# Mutations in a Minibinder Against a Heme-Degrading Domain Protein

A tryptophan stands out on the surface this binder is built to cover. It is large, flat and mostly nonpolar, and it sits on a helix among charged neighbours, with a strand and a short loop beside it. The target is a heme-degrading domain-containing protein from the Rhizobium/Agrobacterium group, and the sequence shown may be one domain of it. The binder is a minibinder of 64 residues. Structures and binding effects alike are computed here, not measured, so whether any of these designs really binds is unknown.

Target sequence: MSDLKTVLEQERRLVLPKFDEDIAFELGTIGWRIATERQLPIAIDIRTFDRQIVYLSRPGASSNNSEWVRRKANTVRRFLKSTYRIVLEQGREGEFSPKTGADIADYVMAGGGFPIVVQNAGIIGSLTISGLTGEEDHALAAQILMEHLKIDPA

Starting binder sequence: GENLYQFQAEVDTEEQVEAFLAKLRAFIKEQAKPGSKVKFEVAVVPGDKRGTFEVLARIIIDDD

The tryptophan is W32. On the same stretch of target helix lie E21, D22, F25, E26, T29, R33 and T36. The neighbouring strand runs from R51 to S57, and the loop after it holds R58 and P59. The binder meets this surface with its first helix and its second strand, plus one residue, F53, from its third strand. In the starting model, the binder's V17 and E18 lie against W32, its L21, L24 and R25 against target F25, and its V42 and V44 pair backbone to backbone with the target strand.

Each variant below changes the parent sequence, meaning the best design so far. A mutation is carried forward only if the variant replaces its parent.

1. What does a longer side chain do beside W32? The mutation is V17->L, on the binder's first helix. In the parent sequence, V17 packs against target W32. Result: the variant is predicted to bind worse, and the parent sequence keeps V17. The model does not place L17 with any certainty, so there are no new contacts to read. One inference is that the space beside W32 suits valine and has little room for a larger side chain.

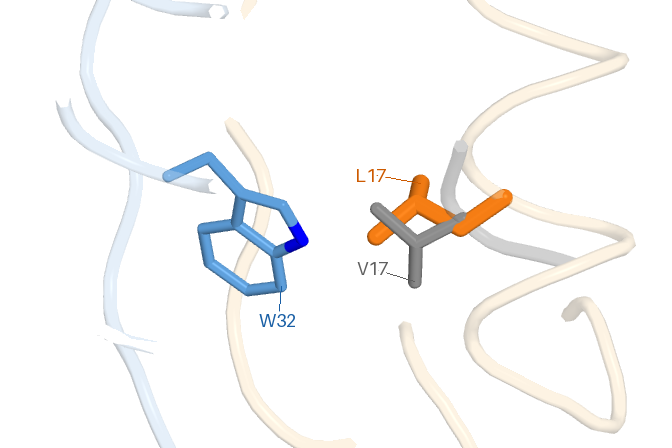
V17->L in close-up beside target W32, with the old side chain gray, the new one orange and the target's residue blue. The close-ups each come from a single predicted structure, whose polar contacts are dashed; the text follows the consensus of the predictions, so the two can differ.

2. Can an aromatic ring replace a small side chain in the middle of the binder's second strand? The mutation is V44->F. V44 does two jobs: its side chain rests on target W32 and L56, while its backbone hydrogen-bonds with the backbone of target Y55 and S57. Result: this mutation is expected to hurt, so V44 stays. The position of F44 is uncertain in the model, and its contacts cannot be trusted. Size is the likely problem, since phenylalanine is much bulkier than valine and this residue sits close against the target strand.

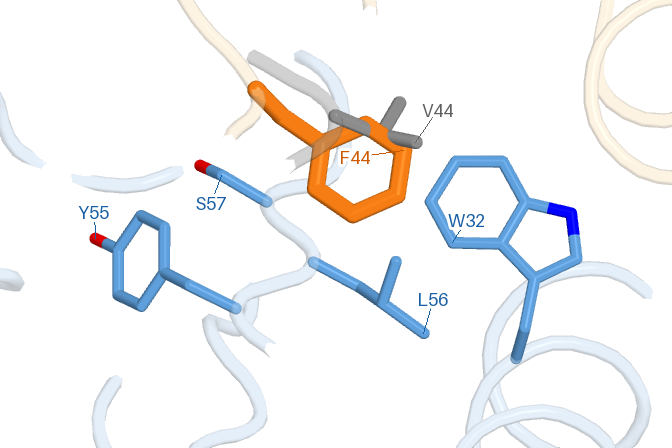
V44->F, with the variant laid onto the earlier design's pose, near target W32, Y55, L56 and S57.

3. What if an aromatic residue on the same strand becomes smaller? The mutation is F40->V. F40 packs on target E21, F25 and I53, and its backbone hydrogen-bonds to E21 and R51. Result: a large gain is predicted, and V40 joins the parent sequence. V40 keeps the backbone hydrogen bonds and still touches E21 and F25, though it gives up I53. Elsewhere, the binder's E18 leaves the face of W32 and forms a salt bridge with target R33. A plausible reason for the gain is that valine, which is at home in strands, fills this spot with less crowding than phenylalanine.

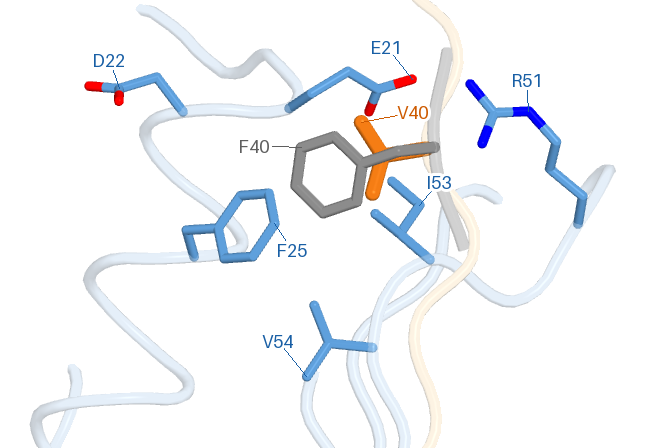
F40->V in close-up, with target E21, D22, F25, R51, I53 and V54.

4. How much does the charge on the binder's R25 matter? The mutation is R25->L, on the first helix. R25 forms salt bridges with target D22 and E26, and the rest of its side chain lies along F25 and E26. Result: the variant is predicted to bind far worse, and R25 is kept. L25 still packs on target F25, but it cannot pair with the two acids. Contacts elsewhere change too: the binder's E14 loses its hold on W32, E18 loses its salt bridge with R33, and L21 moves onto W32. The lost charge pairing is the simplest explanation, though these other changes may add to it.

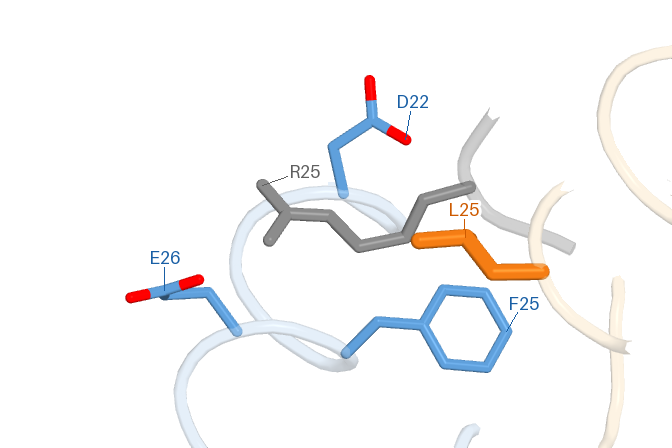
R25->L in close-up, with target D22, F25 and E26.

5. Does a different positive charge reach the target better from the end of the same helix? The mutation is K29->R. In the parent sequence, K29 comes only loosely near target D22. Result: no real change is predicted, and the parent sequence keeps K29. R29 does form a salt bridge with D22, so the contacts alone do not explain why nothing is gained. One possibility is that the binder's R25, already paired with D22, leaves little for a second positive charge to add.

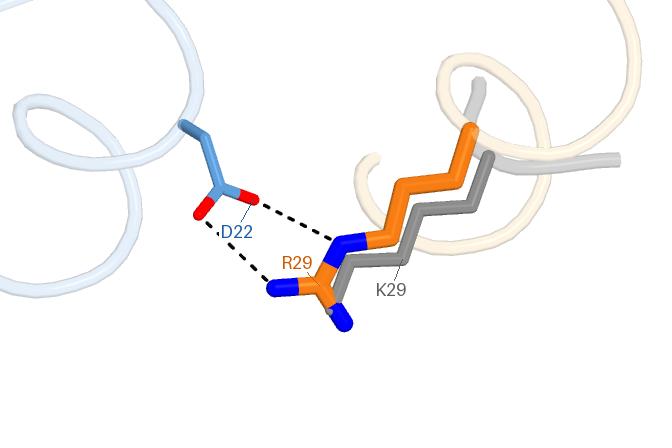
K29->R in close-up, with target D22.

6. What does the binder's F53 contribute? The mutation is F53->A, on the third strand. The ring of F53 packs on target W32 and P59. Result: this mutation is expected to hurt badly, and F53 stays. The model gives no reliable placement for A53, but alanine has too little side chain to cover what the ring covered. The likely cause is the loss of that nonpolar surface.

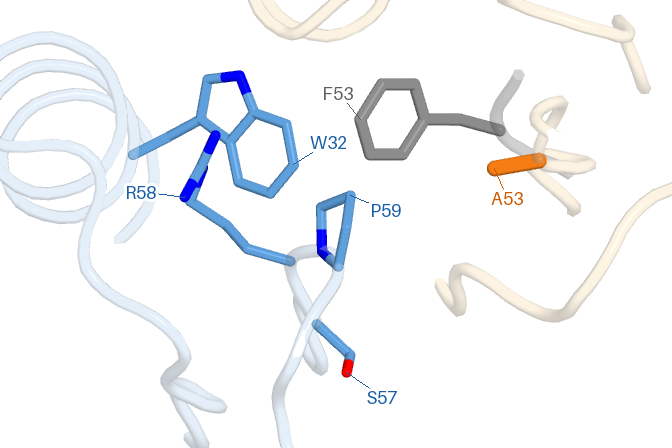
F53->A, with the variant laid onto the earlier design's pose, near target W32, S57, R58 and P59.

7. Is the charge on the binder's E18 needed? The mutation is E18->S, on the first helix. E18 packs on target T29 and R33 and forms a salt bridge with R33. Result: the variant is predicted to bind about as well as its parent, and E18 is retained. S18 is small and uncharged, makes no salt bridge and has only a loose approach to W32. The inference is that the pairing with R33 adds little to the predicted binding.

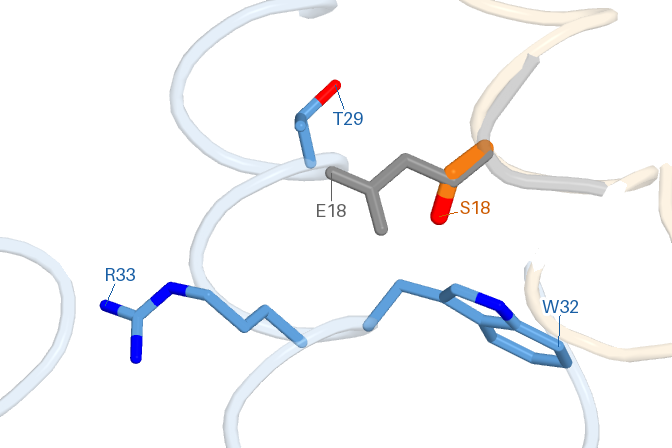
E18->S in close-up, with target T29, W32 and R33.

8. Can a polar side chain of fair length stand in for the ring at position 53? The mutation is F53->Q, again in place of a phenylalanine that packs on target W32 and P59. Result: weaker binding is predicted, and F53 is kept. The binder shifts on the target, and Q53 is left with a slight contact to P59 and none to W32. The binder's E14 also lets go of W32, and E18 loses R33. New contacts appear, among them K29 with D22, K37 with R51 and L21 with W32, yet they do not make up the difference. Glutamine is polar, and probably a poor match for the nonpolar faces of a tryptophan and a proline.

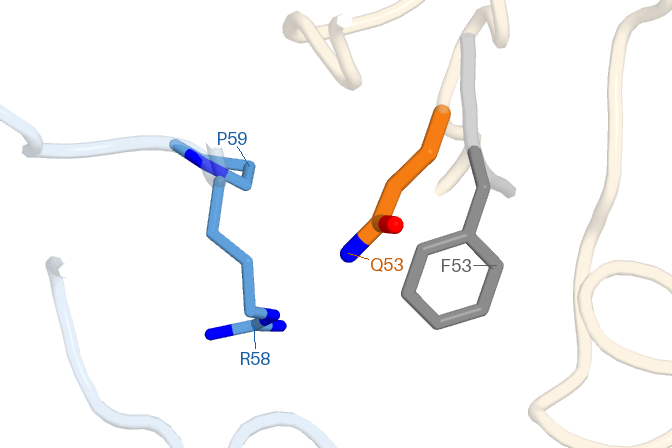
F53->Q, with the old binder laid onto the new pose, near target R58 and P59.

9. What does a nonpolar side chain do at position 18? The mutation is E18->L. As before, E18 packs on target T29 and R33 and pairs with the charge of R33. Result: the variant is predicted to bind better, and L18 enters the parent sequence beside V40. L18 gives up the salt bridge and packs on T29 and W32 instead, while the binder's V38 loses its contact with target E21. The gain probably comes from setting a nonpolar side chain against the tryptophan, worth more here than the charge pair.

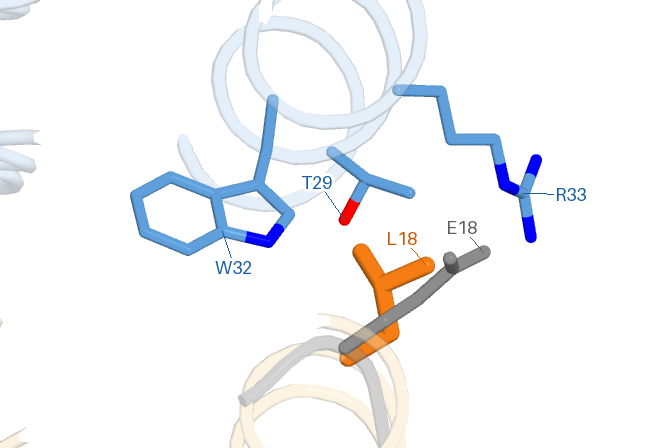
E18->L in close-up, with target T29, W32 and R33.

10. Does the proline at the end of the binder's second strand matter? The mutation is P46->V. P46 packs on target S57. Result: the mutation is expected to hurt, so P46 remains. V46 packs on target P59 rather than S57, exchanging one contact for another, and the contacts do not clearly explain the drop. Proline is more rigid than valine, and losing that stiffness may play a part.

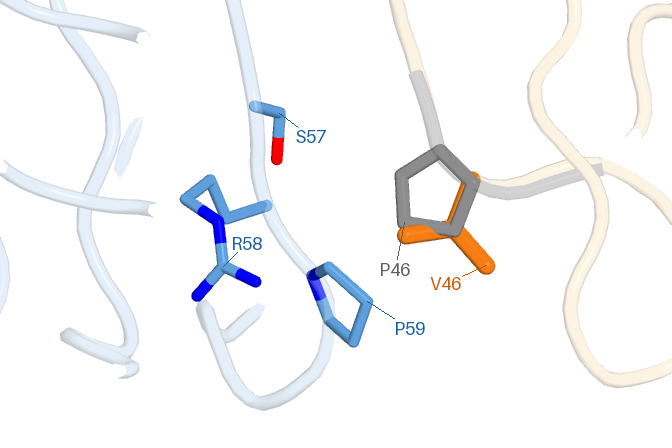
P46->V in close-up, with target S57, R58 and P59.

11. Is any nonpolar side chain enough at position 53, or does the ring itself matter? The mutation is F53->L, with F53 still packed on target W32 and P59. Result: the variant is predicted to bind worse, and F53 stays in place. The pose shifts again. L53 has only a light touch on P59 and no longer reaches W32, and the binder's E14 also loses W32. K29 gains a salt bridge with D22, without rescuing the prediction. Leucine is nonpolar but lacks the broad, flat ring, which seems to be what this spot calls for.

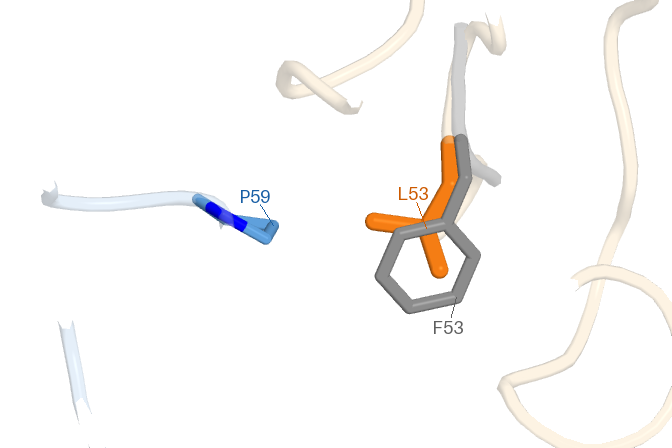
F53->L, with the old binder laid onto the new pose, near target P59.

12. Would a large aromatic side chain do well near the start of the binder's helix? The mutation is E14->W. E14 packs on target W32 and T36, its backbone hydrogen-bonds to W32, and its acid forms a salt bridge with R58. Result: much weaker binding is predicted, and E14 is kept. The binder takes up a different pose, in which W14 holds no lasting contact with the target. Tryptophan cannot pair with R58, and its bulk may also be hard to fit here.

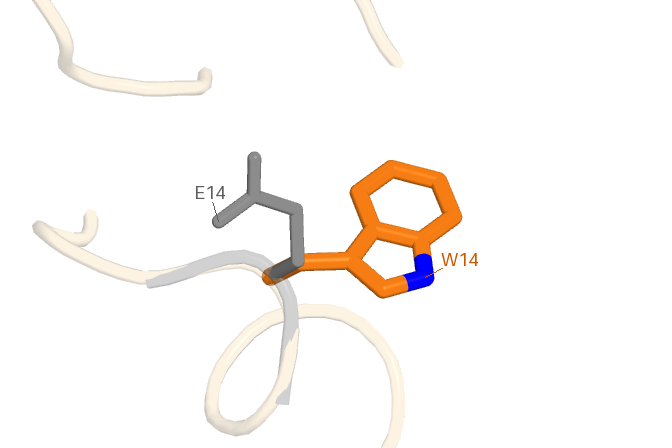
E14->W, with the old binder laid onto the new pose; no target residue is close enough to be drawn.

13. Does R25->L fare differently now that the parent sequence carries L18? R25 still bridges to target D22 and E26 and packs on F25. Result: the mutation is again expected to hurt badly, and R25 stays. L25 packs on target F25 as it did before, with both salt bridges gone. The pose shifts, the binder's E14 loses W32, and L18 loses T29. The same large drop in two parents supports the inference that the charge is what counts.

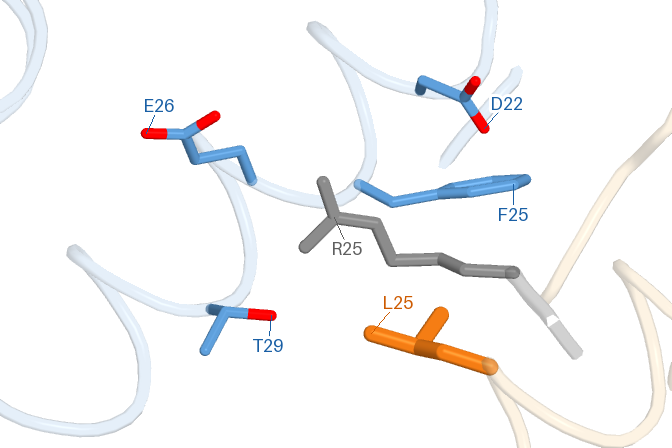
R25->L in close-up, with target D22, F25, E26 and T29.

14. Does the shape of the nonpolar side chain at position 24 matter? The mutation is L24->I, on the first helix. L24 packs on target F25. Result: the prediction barely moves, and L24 is kept. I24 packs on the same phenylalanine, although the binder's I28 loses its own contact there. The two side chains are equal in size and both nonpolar, which probably explains the similar outcome.

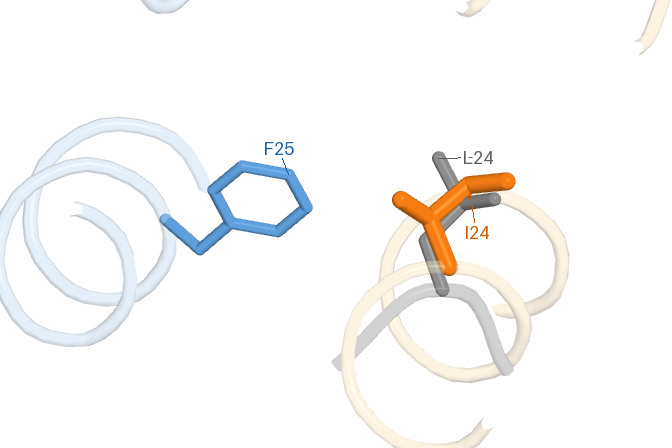
L24->I in close-up, with target F25.

15. What can an aromatic ring do on the second strand where the parent sequence has an acid? The mutation is E41->F. E41 lies near target Q52 and I53 but makes little contact with either. Result: this variant is predicted to bind better, and F41 joins V40 and L18 in the parent sequence. F41 packs on Q52, and the neighbouring V42 now packs on target V54. The larger side chain probably covers target surface that the glutamate left open, though the mutation also removes a negative charge, and the two effects cannot be separated.

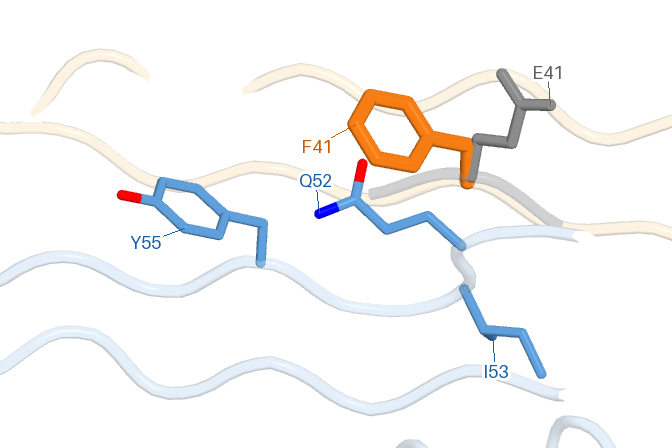
E41->F in close-up, with target Q52, I53 and Y55.

16. Could a smaller nonpolar residue work at position 25? The mutation is R25->V. R25 keeps its salt bridges with target D22 and E26 and packs on F25 and E26. Result: the variant is predicted to bind worse, and R25 remains. V25 still packs on target F25, but it has no charge to offer the acids, and the binder's L21 loses its contact with F25. As with leucine, contact with the ring does not seem to replace the salt bridges.

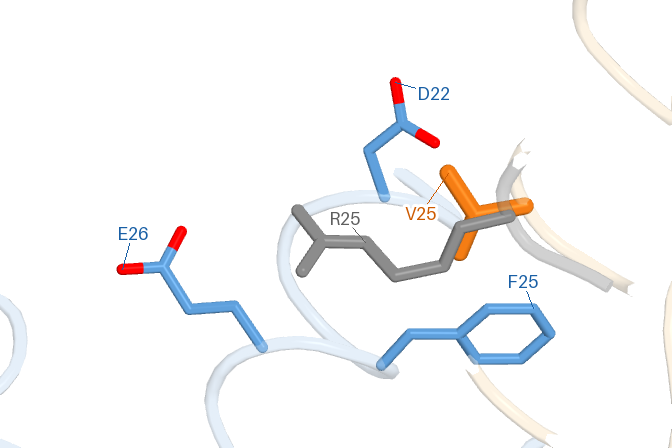
R25->V in close-up, with target D22, F25 and E26.

The best design overall is therefore the starting sequence with three mutations, F40->V, E18->L and E41->F. It is predicted to bind far better than the start, and its modelled interface is a confident one.

Final binder sequence: GENLYQFQAEVDTEEQVLAFLAKLRAFIKEQAKPGSKVKVFVAVVPGDKRGTFEVLARIIIDDD

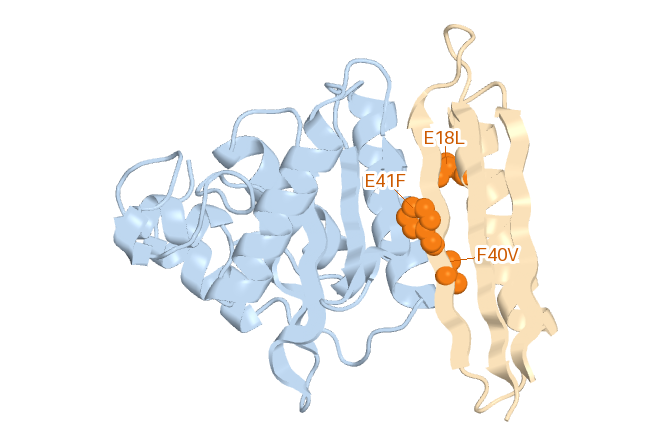
The whole final complex, with the target pale blue, the binder pale orange and the side chains that differ from the start shown as orange spheres.

What does this target want from a binder? The predictions favor a nonpolar cover over W32, built from V17, L18, V44 and F53. Position 53 calls for an aromatic ring, since alanine, glutamine and leucine are all expected to do worse there. Position 18 does better with leucine than with glutamate or serine. Next to this patch, R25 should keep its positive charge to face D22 and E26, because neither leucine nor valine makes up for it. Target F25 wants nonpolar neighbours, and at position 24 leucine and isoleucine serve about equally well.

Along the target strand, the predictions favor valine at positions 40 and 44, where phenylalanine does worse, and phenylalanine at 41, where it does better than glutamate. Proline is preferred to valine at 46, for reasons the contacts leave unclear. At position 14, glutamate, which pairs with R58, is favored over tryptophan, and at 29 lysine and arginine come out alike.

The things to avoid are extra bulk at positions 17, 44 and 14, loss of the ring at 53, and loss of the charge at 25. A new salt bridge is no guarantee of a gain, as K29->R shows. Most of these positions were tested with only one or two replacements, so the advice is firmest at 25 and 53, and even there it remains a prediction.